# Design review: a minibinder for a Streptomyces primase/polymerase domain

The target was the N-terminal domain of a bifunctional DNA primase/polymerase from Streptomyces.

Target sequence: MSNASQADSVWSGRLEPDQATRDTWSSSPHSTVLVGCGLEWDAIVIAPLERGLAALSRLGLPMDRGYPVLADYVRQELIVHVPAGTARRCTAQGTRSLTTGSWLLVPAGQRGSICATWLSIPHHTRLRFVDPGELSDALRQVDQTGAASHASLLPPP

Starting 64-residue minibinder: MFTIIIYREYPDGRLEELERLENLTPAQVNRIGAELEQSDETDIVAFLRNQKSGDWWILHEPKR

Co-folded model of the target and the binder:
């Protein structure tokens, strides 16, 4: 419930919506808005979702500190916002950089959609971003640990 | 440029295409998304696709 409210405030300030639009966002919890990357922020798409969450955990980034993080539950991907122009500093395998020319669907209402849900709401007054280089390093560490652990859980052929 | 495809979702999960809107700008996408959210229809799903990149999203989910 509260996640969408914080996102609305941040996105409202950057989209300058008229009152009718704000009323729609308040009354339509699944509202989303299409925004371009590259000007205000970039993003890193991480698959699978649990891999991305493990990386954020290694960085000590709890989901309630205002670092914008989205989930796409259809694709099981995590989308992590990073400073504009910096997405390509994340060089870990299995990631995609969203920067100038890329588009991202974000929640405007309280919940957003199944493919665009805030797991960590942007801070209401400040842009707090994950560092893409640190994220890249954390992902590599997860991969090394996760690959060994994951292999031991799979049944033999 | 973007495409929105609007379907009716039936109880068995089948989707019937109702409307296909092509060559949309981001502003048009956002306006259509808002209109879908304000609709009283409960069995509509809409998909959004970036024509250039092939990226896609579920723009609107059924209200169930």
């Amino acid at each position: 419930m509260s996640n969408a409210s914080q996102a609305d405030s941040v996105w409202s300030g950057r989209l300058e919506p008229d009152q009718a639009t704000r009323d729609t966002w308040s009354s339509s919890p699944h509202s989303t808005v299409l925004v371009g990357c590259g000007l205000e922020w970039d993003a890193i798409v991480i698959a699978p979702l649990e891999r991305g969450l493990a990386a954020l955990s290694r960085l000590g980034l709890p989901m309630d500190r205002g670092y914008p993080v989205l989930a796409d539950y259809v694709r099981q991907e995590l989308i992590v916002h990073v400073p504009a122009g910096t997405a390509r500093r994340c060089t870990a395998q299995g990631t995609r950089s969203l920067t100038t020319g890329s588009w991202l669907l974000v929640p405007a209402g309280q919940r957003g959609s199944i493919c665009a849900t805030w797991l960590s709401i942007p801070h209401h007054t400040r842009l707090r971003f994950v560092d893409p280089g640190e994220l890249s390093d954390a992902l590599r560490q997860v991969d090394q640990t996760g690959a060994a652990s994951h292999a031991s859980l799979l049944p033999p052929p | 440029m973007f495409t929105i495809i609007i379907y009716r979702e039936y109880p068995d999960g089948r989707l019937e295409e109702l409307e296909r809107l092509e060559n949309l700008t981001p502003a048009q996408v956002n306006r259509i998304g808002a209109e879908l959210e304000q609709s009283d229809e409960t069995d509509i799903v809409a998909f959004l696709r970036n024509q250039k990149s092939g990226d896609w999203w579920i723009l609107h989910e059924p209200k169930r």

Every structure here was computed, and every verdict on binding was drawn from those predicted interfaces rather than from measurement.

## 1. E37→L + W57→N

The starting design served as the first template, the best design so far. Its E37, in helix 1, rested against target S31, while W57, in strand 4, lay against target W103, L105 and C115.

With E37→L + W57→N, the binder was predicted to rank far below the template. L37 reached target T24 as well as S31, but N57 kept only L105, and binder Q38 stopped packing against T24. Replacing a broad aromatic ring with a small amide probably left a hydrophobic patch poorly covered, although the two mutations were not separated.

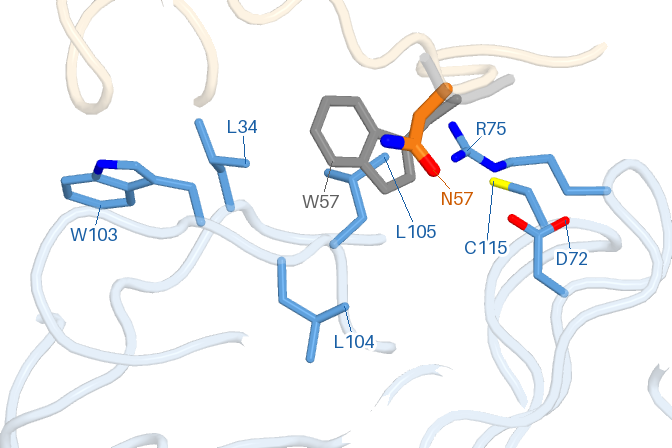
Binder W57→N near target W103, L105 and C115, with the old side chain in gray, the new one in orange and target residues in blue. Here and below, any dashes link polar atoms that lie close in one sampled model; the text goes by what most predictions agree on, which may be fewer bonds.

## 2. L48→F + E61→D

Binder L48, in strand 3, touched target L34. E61, in the loop after strand 4, leaned on target I114 and hydrogen-bonded to its backbone.

Adding L48→F + E61→D was expected to make binding much weaker. The mutant could not be placed reliably on the target, so there were no new contacts to interpret. The bulkier ring, the shorter acid or both could have been responsible.

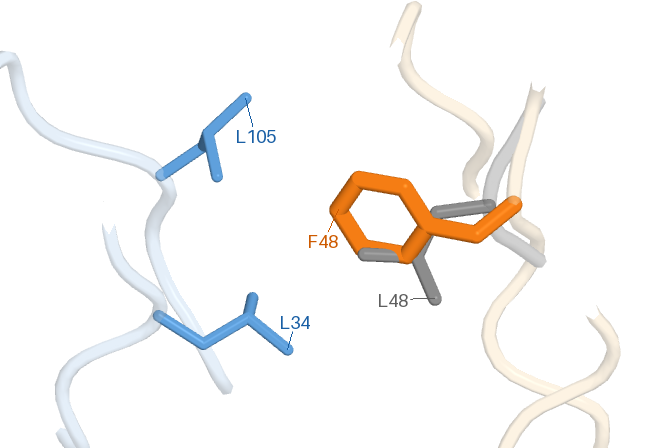
Binder L48→F beside target L34 and L105.

## 3. I58→M

Binder I58, in strand 4, only grazed target V74, L105, S113, I114 and C115.

The model estimated that I58→M boosted binding, and this mutant became the template. M58 settled against target V74. Nearby, binder D55 gained a salt bridge to target R96 and binder L59 met target L105, while binder E37 lost target S31. Unbranched, flexible methionine may have reached a surface that isoleucine could not, letting the whole strand sit better.

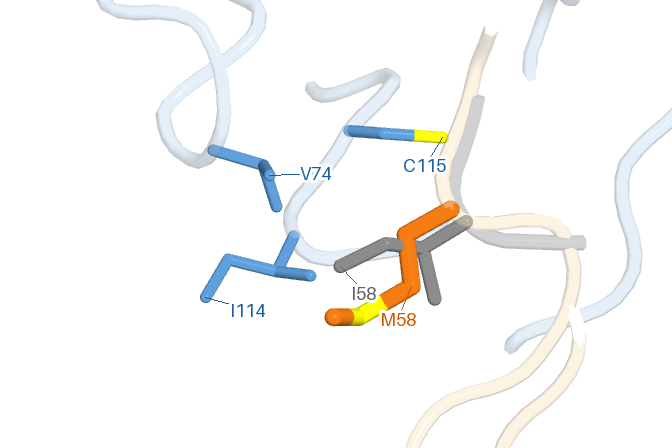
Binder I58→M among target V74, I114 and C115.

## 4. Q38→L + W57→H

In the new template, Q38 of helix 1 touched target T24 and hydrogen-bonded to target S27. Binder W57 covered target W103 and L105.

The Q38→L + W57→H mutant was predicted to bind less tightly than the template. L38 held on to T24 but could not form the hydrogen bond, and H57 retained L105 without W103. Either loss could have mattered. Histidine, though aromatic, offered a smaller and more polar surface than tryptophan.

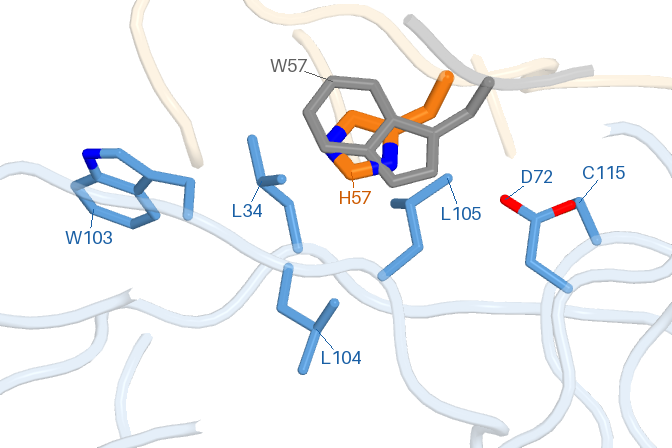
Binder W57→H with target L34, W103 and L105.

## 5. N30→R + W56→E

Binder N30, in helix 1, sat against target V33 and hydrogen-bonded to the backbone of target L34. Binder W56, in strand 4, lay along target V74 and R75 and made a backbone hydrogen bond with R75.

Once the binder acquired N30→R + W56→E, the modelled complex was far less stable, and no dependable binding arrangement emerged. Arginine may have been too long to replace the compact amide, and glutamate, despite suiting the charge of R75, lacked tryptophan's flat surface. Neither mutation could be blamed individually.

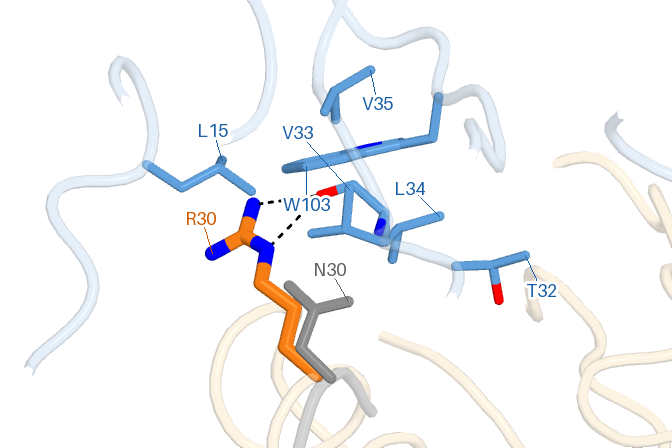
Binder N30→R near target T32, V33 and L34.

## 6. G33→N

Binder G33, in helix 1, had no consistent contact with the target.

With G33→N, the binder likely ranked above the template according to the prediction, and the mutation was carried forward. N33 hydrogen-bonded to both the backbone and the side chain of target T32, although binder E61 lost its bond to the backbone of target I114. A short amide seemed well matched to the polar groups of the threonine, which glycine had left unused.

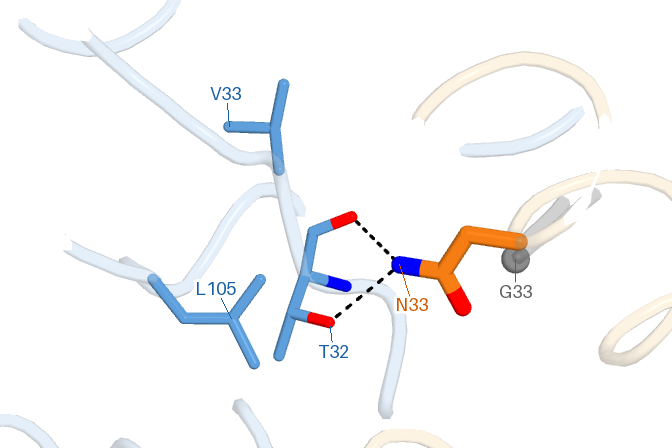
Binder G33→N next to target T32 and V33.

## 7. N33→H

The template's new N33 engaged both the backbone and the hydroxyl of target T32.

Introducing N33→H was expected to weaken binding greatly. H33 kept the backbone hydrogen bond but otherwise merely pressed against T32. Binder L48 gained target L105 and binder E61 regained its bond to target I114, without rescuing the mutant. The rigid ring probably could not present its polar atoms as asparagine had.

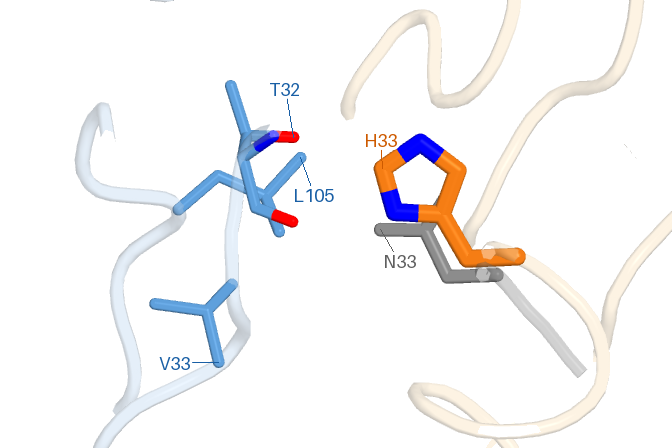
Binder N33→H facing target T32 and V33.

## 8. D55→E

Binder D55, in strand 4, formed a salt bridge with target R96.

By the model's estimate, D55→E diminished binding. E55 bridged to target R75 as well as R96, but it also came close to the like charge of target E77. Binder W57 lost target L104, while binder Q38 picked up target T24. Repulsion and slightly altered packing may have outweighed the added salt bridge.

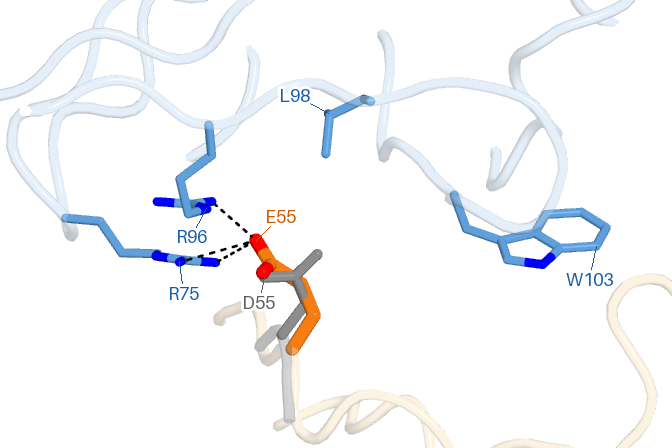
Binder D55→E with target R75 and R96.

## 9. N33→Q

Binder N33 remained hydrogen-bonded to the main chain and side chain of target T32.

Taken alone, N33→Q gave a mutant predicted to hold the target less tightly than the template. Q33 touched target S31 and T32 and kept the backbone bond, but like histidine it missed the hydroxyl. Binder E37 gained target H30 and binder L48 gained target L105, while binder W57 lost target L104. Since the amide was unchanged, its distance from the helix appeared to be what mattered.

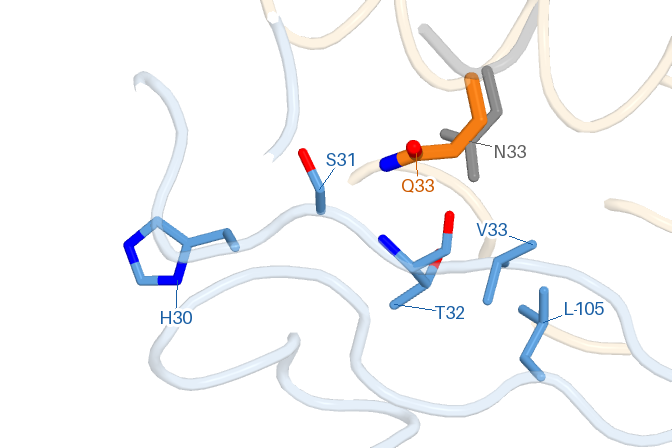
Binder N33→Q beside target S31 and T32.

## 10. V29→A + D55→N

Binder V29, in helix 1, was in contact with target L34, and binder D55 was paired with target R96.

With V29→A + D55→N in place, the computed complex was much less stable. A29 scarcely reached L34, and N55 made neutral hydrogen bonds to target R75 and R96 instead of the salt bridge. Thinner hydrophobic packing and the missing charge were both plausible causes, and their shares were unknown.

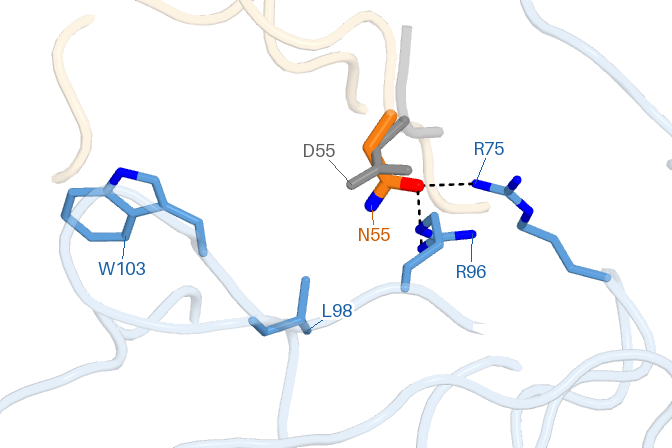
Binder D55→N near target R75 and R96.

## 11. N50→L + L59→K

Binder N50, in strand 3, just brushed target W103. Binder L59, in strand 4, rested on target L105.

With N50→L + L59→K, the binder fell far below the template in the predicted ranking. L50 made fuller contact with W103, K59 still touched L105, and binder L48 reached L105 too. However, binder N30 stopped packing against target L34, binder N33 lost the hydroxyl of target T32, and binder W57 lost target L104. A charge beside L105 may have been costly, or the leucine at 50 may have displaced its neighbours.

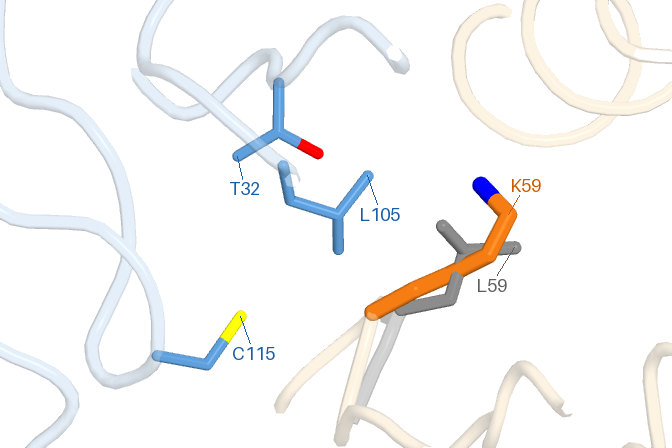
Binder L59→K with target T32, L105 and C115.

## 12. L48→F

Binder L48 still sat against target L34, and this time it was mutated by itself.

Adding L48→F was expected to make binding far weaker. F48 touched target L34 and L105, but the contacts of strand 4 were rearranged. Binder W56 no longer lay against target V74 and R75, and binder W57 traded target W103 for R75. Binder M58 gained target C115, and binder E61 gained target S113. The ring probably crowded the interface and shifted the tryptophans, which may also have contributed to the result for mutant 2.

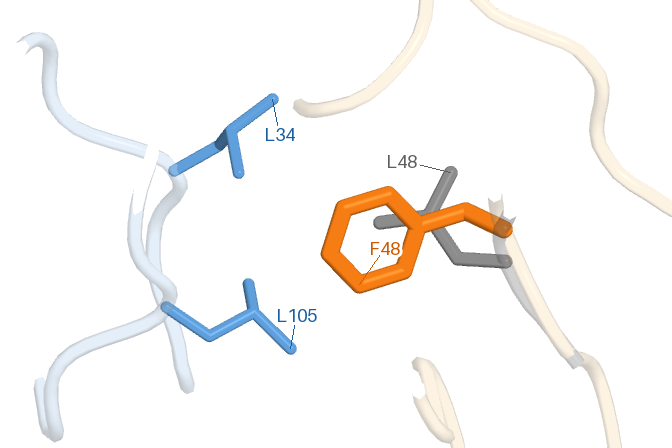
Binder L48→F with target L34 and L105.

## 13. N30→I + L48→Y

Binder N30 touched target V33 and L34 and hydrogen-bonded to the L34 backbone. Binder L48 also met L34.

The model estimated that N30→I + L48→Y sharply diminished binding, and it found no trustworthy placement for the mutant. Isoleucine's side chain could not supply the hydrogen bond, and tyrosine plausibly repeated the crowding inferred for phenylalanine. Because an aromatic ring at 48 had been costly by itself, this mutant said little about position 30.

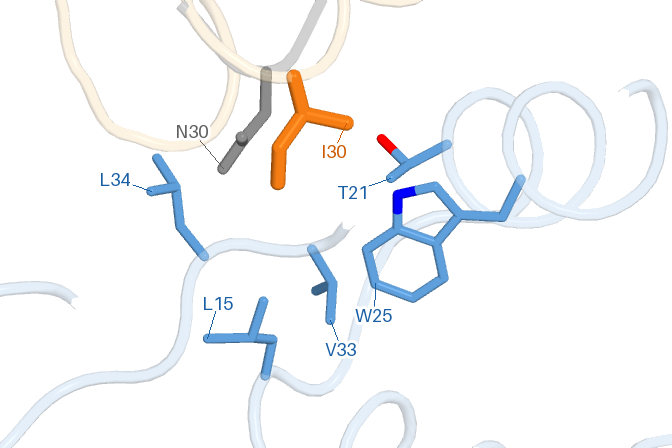
Binder N30→I near target V33 and L34.

## 14. W57→S

Binder W57 now spanned target L34, W103, L104 and L105.

On its own, W57→S yielded a mutant predicted to bind less tightly than the template. S57 made only glancing contact with L105. Binder L48 gained target L105 and binder E61 bonded to the backbone of target I114, but these did not compensate. This isolated mutation supported the inference from the asparagine and histidine mutants that the patch favored a large hydrophobic side chain.

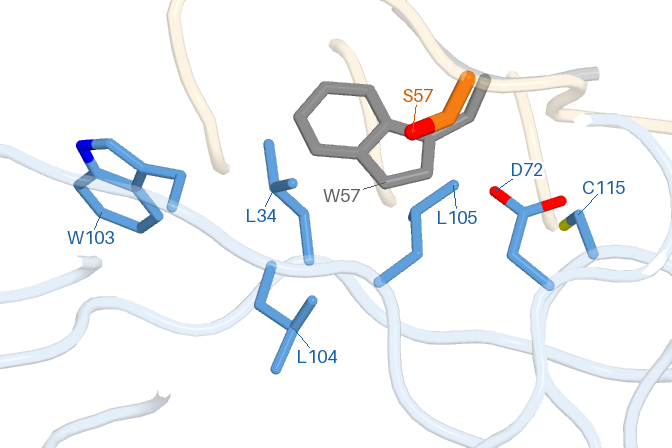
Binder W57→S opposite target L34, W103, L104 and L105.

## 15. E37→A + Q51→E

Binder E37, in helix 1, hydrogen-bonded to target S28. Binder Q51, in a loop, had no lasting contact with the target.

When the binder acquired E37→A + Q51→E, the modelled complex became more stable, and both mutations entered the template. A37 only skimmed target T24, S28 and S31, and E51 stayed clear of the target, so the contacts did not explain the gain. Alanine's preference for helices or the relocated negative charge might have helped, but neither mutation was tested alone.

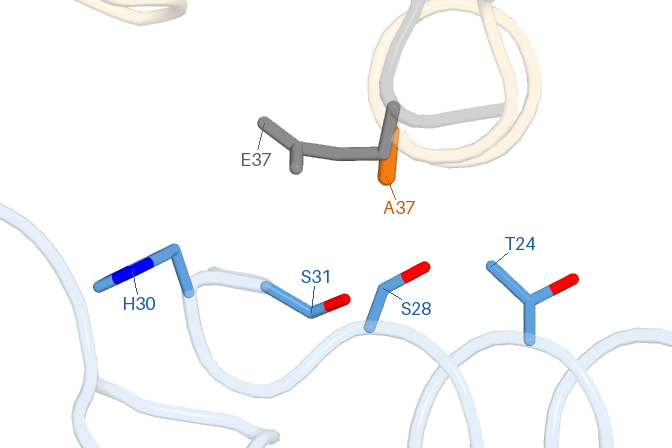
Binder E37→A near target T24, S28 and S31.

## 16. F2→A + E61→N

Binder F2, in strand 1, lay against target L34 and W103. Binder E61 touched target I114.

With F2→A + E61→N, the binder was predicted to rank below the template. A2 kept W103 but lost L34, and N61 made no persistent contact. Binder W57 also lost target L34 and L104, while binder N50 gained target W103 and binder R64 gained target I114. Removing the phenyl ring probably loosened the hydrophobic cluster, though the change at 61 may have shared the cost.

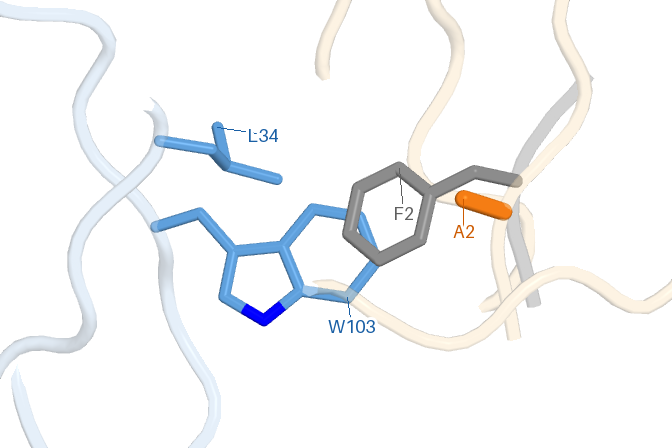
Binder F2→A with target L34 and W103.

## The best design

Mutant 15 was the best design overall, carrying G33→N + E37→A + Q51→E + I58→M. It was predicted to bind far better than the starting design, and its interface was modelled with confidence.

Final sequence: MFTIIIYREYPDGRLEELERLENLTPAQVNRINAELAQSDETDIVAFLRNEKSGDWWMLHEPKR

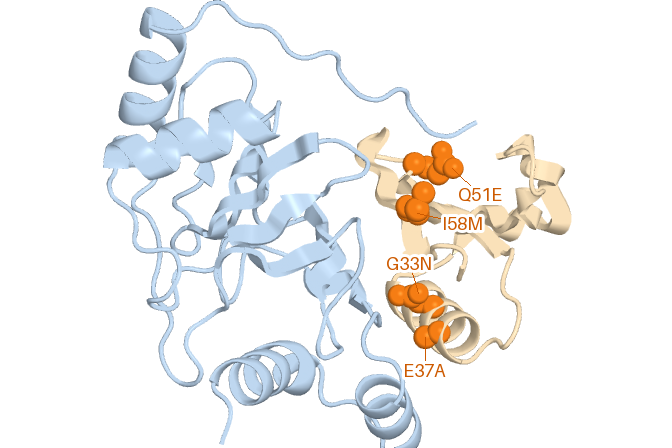
The whole final complex, with the target in pale blue, the binder in pale orange and the side chains that differ from the start as orange spheres.

## What this target wants

The predictions favored close hydrophobic coverage of target L34, W103, L104 and L105. Binder W57 spanned this patch, supported by F2, P26, V29, L48 and L59. Position 57 did best as tryptophan and position 48 as leucine rather than an aromatic. Further along the interface, flexible M58 met target V74, while W56 lay against target V74, R75 and L154 to P156, with binder F47 also touching P156.

Among the polar contacts, the predictions favored short side chains: asparagine at binder position 33 for target T32, and aspartate at 55 for target R96. The best design also retained N30 bonded to the backbone of target L34, Q38 bonded to target T24, and E61 against target I114. Evidence for these residues, as for F2, V29, W56 and L59, came only from paired mutations. A37 and E51 were likewise favored only as a pair.

The predictions argued against small polar residues at 57, rings at 48, histidine or glutamine at 33, and a longer acid at 55 that approached target E77. Several poorer mutants gained contacts, so a new contact seemed worthwhile mainly when it left the tryptophan packing and the hydrogen bonds to target T32 intact.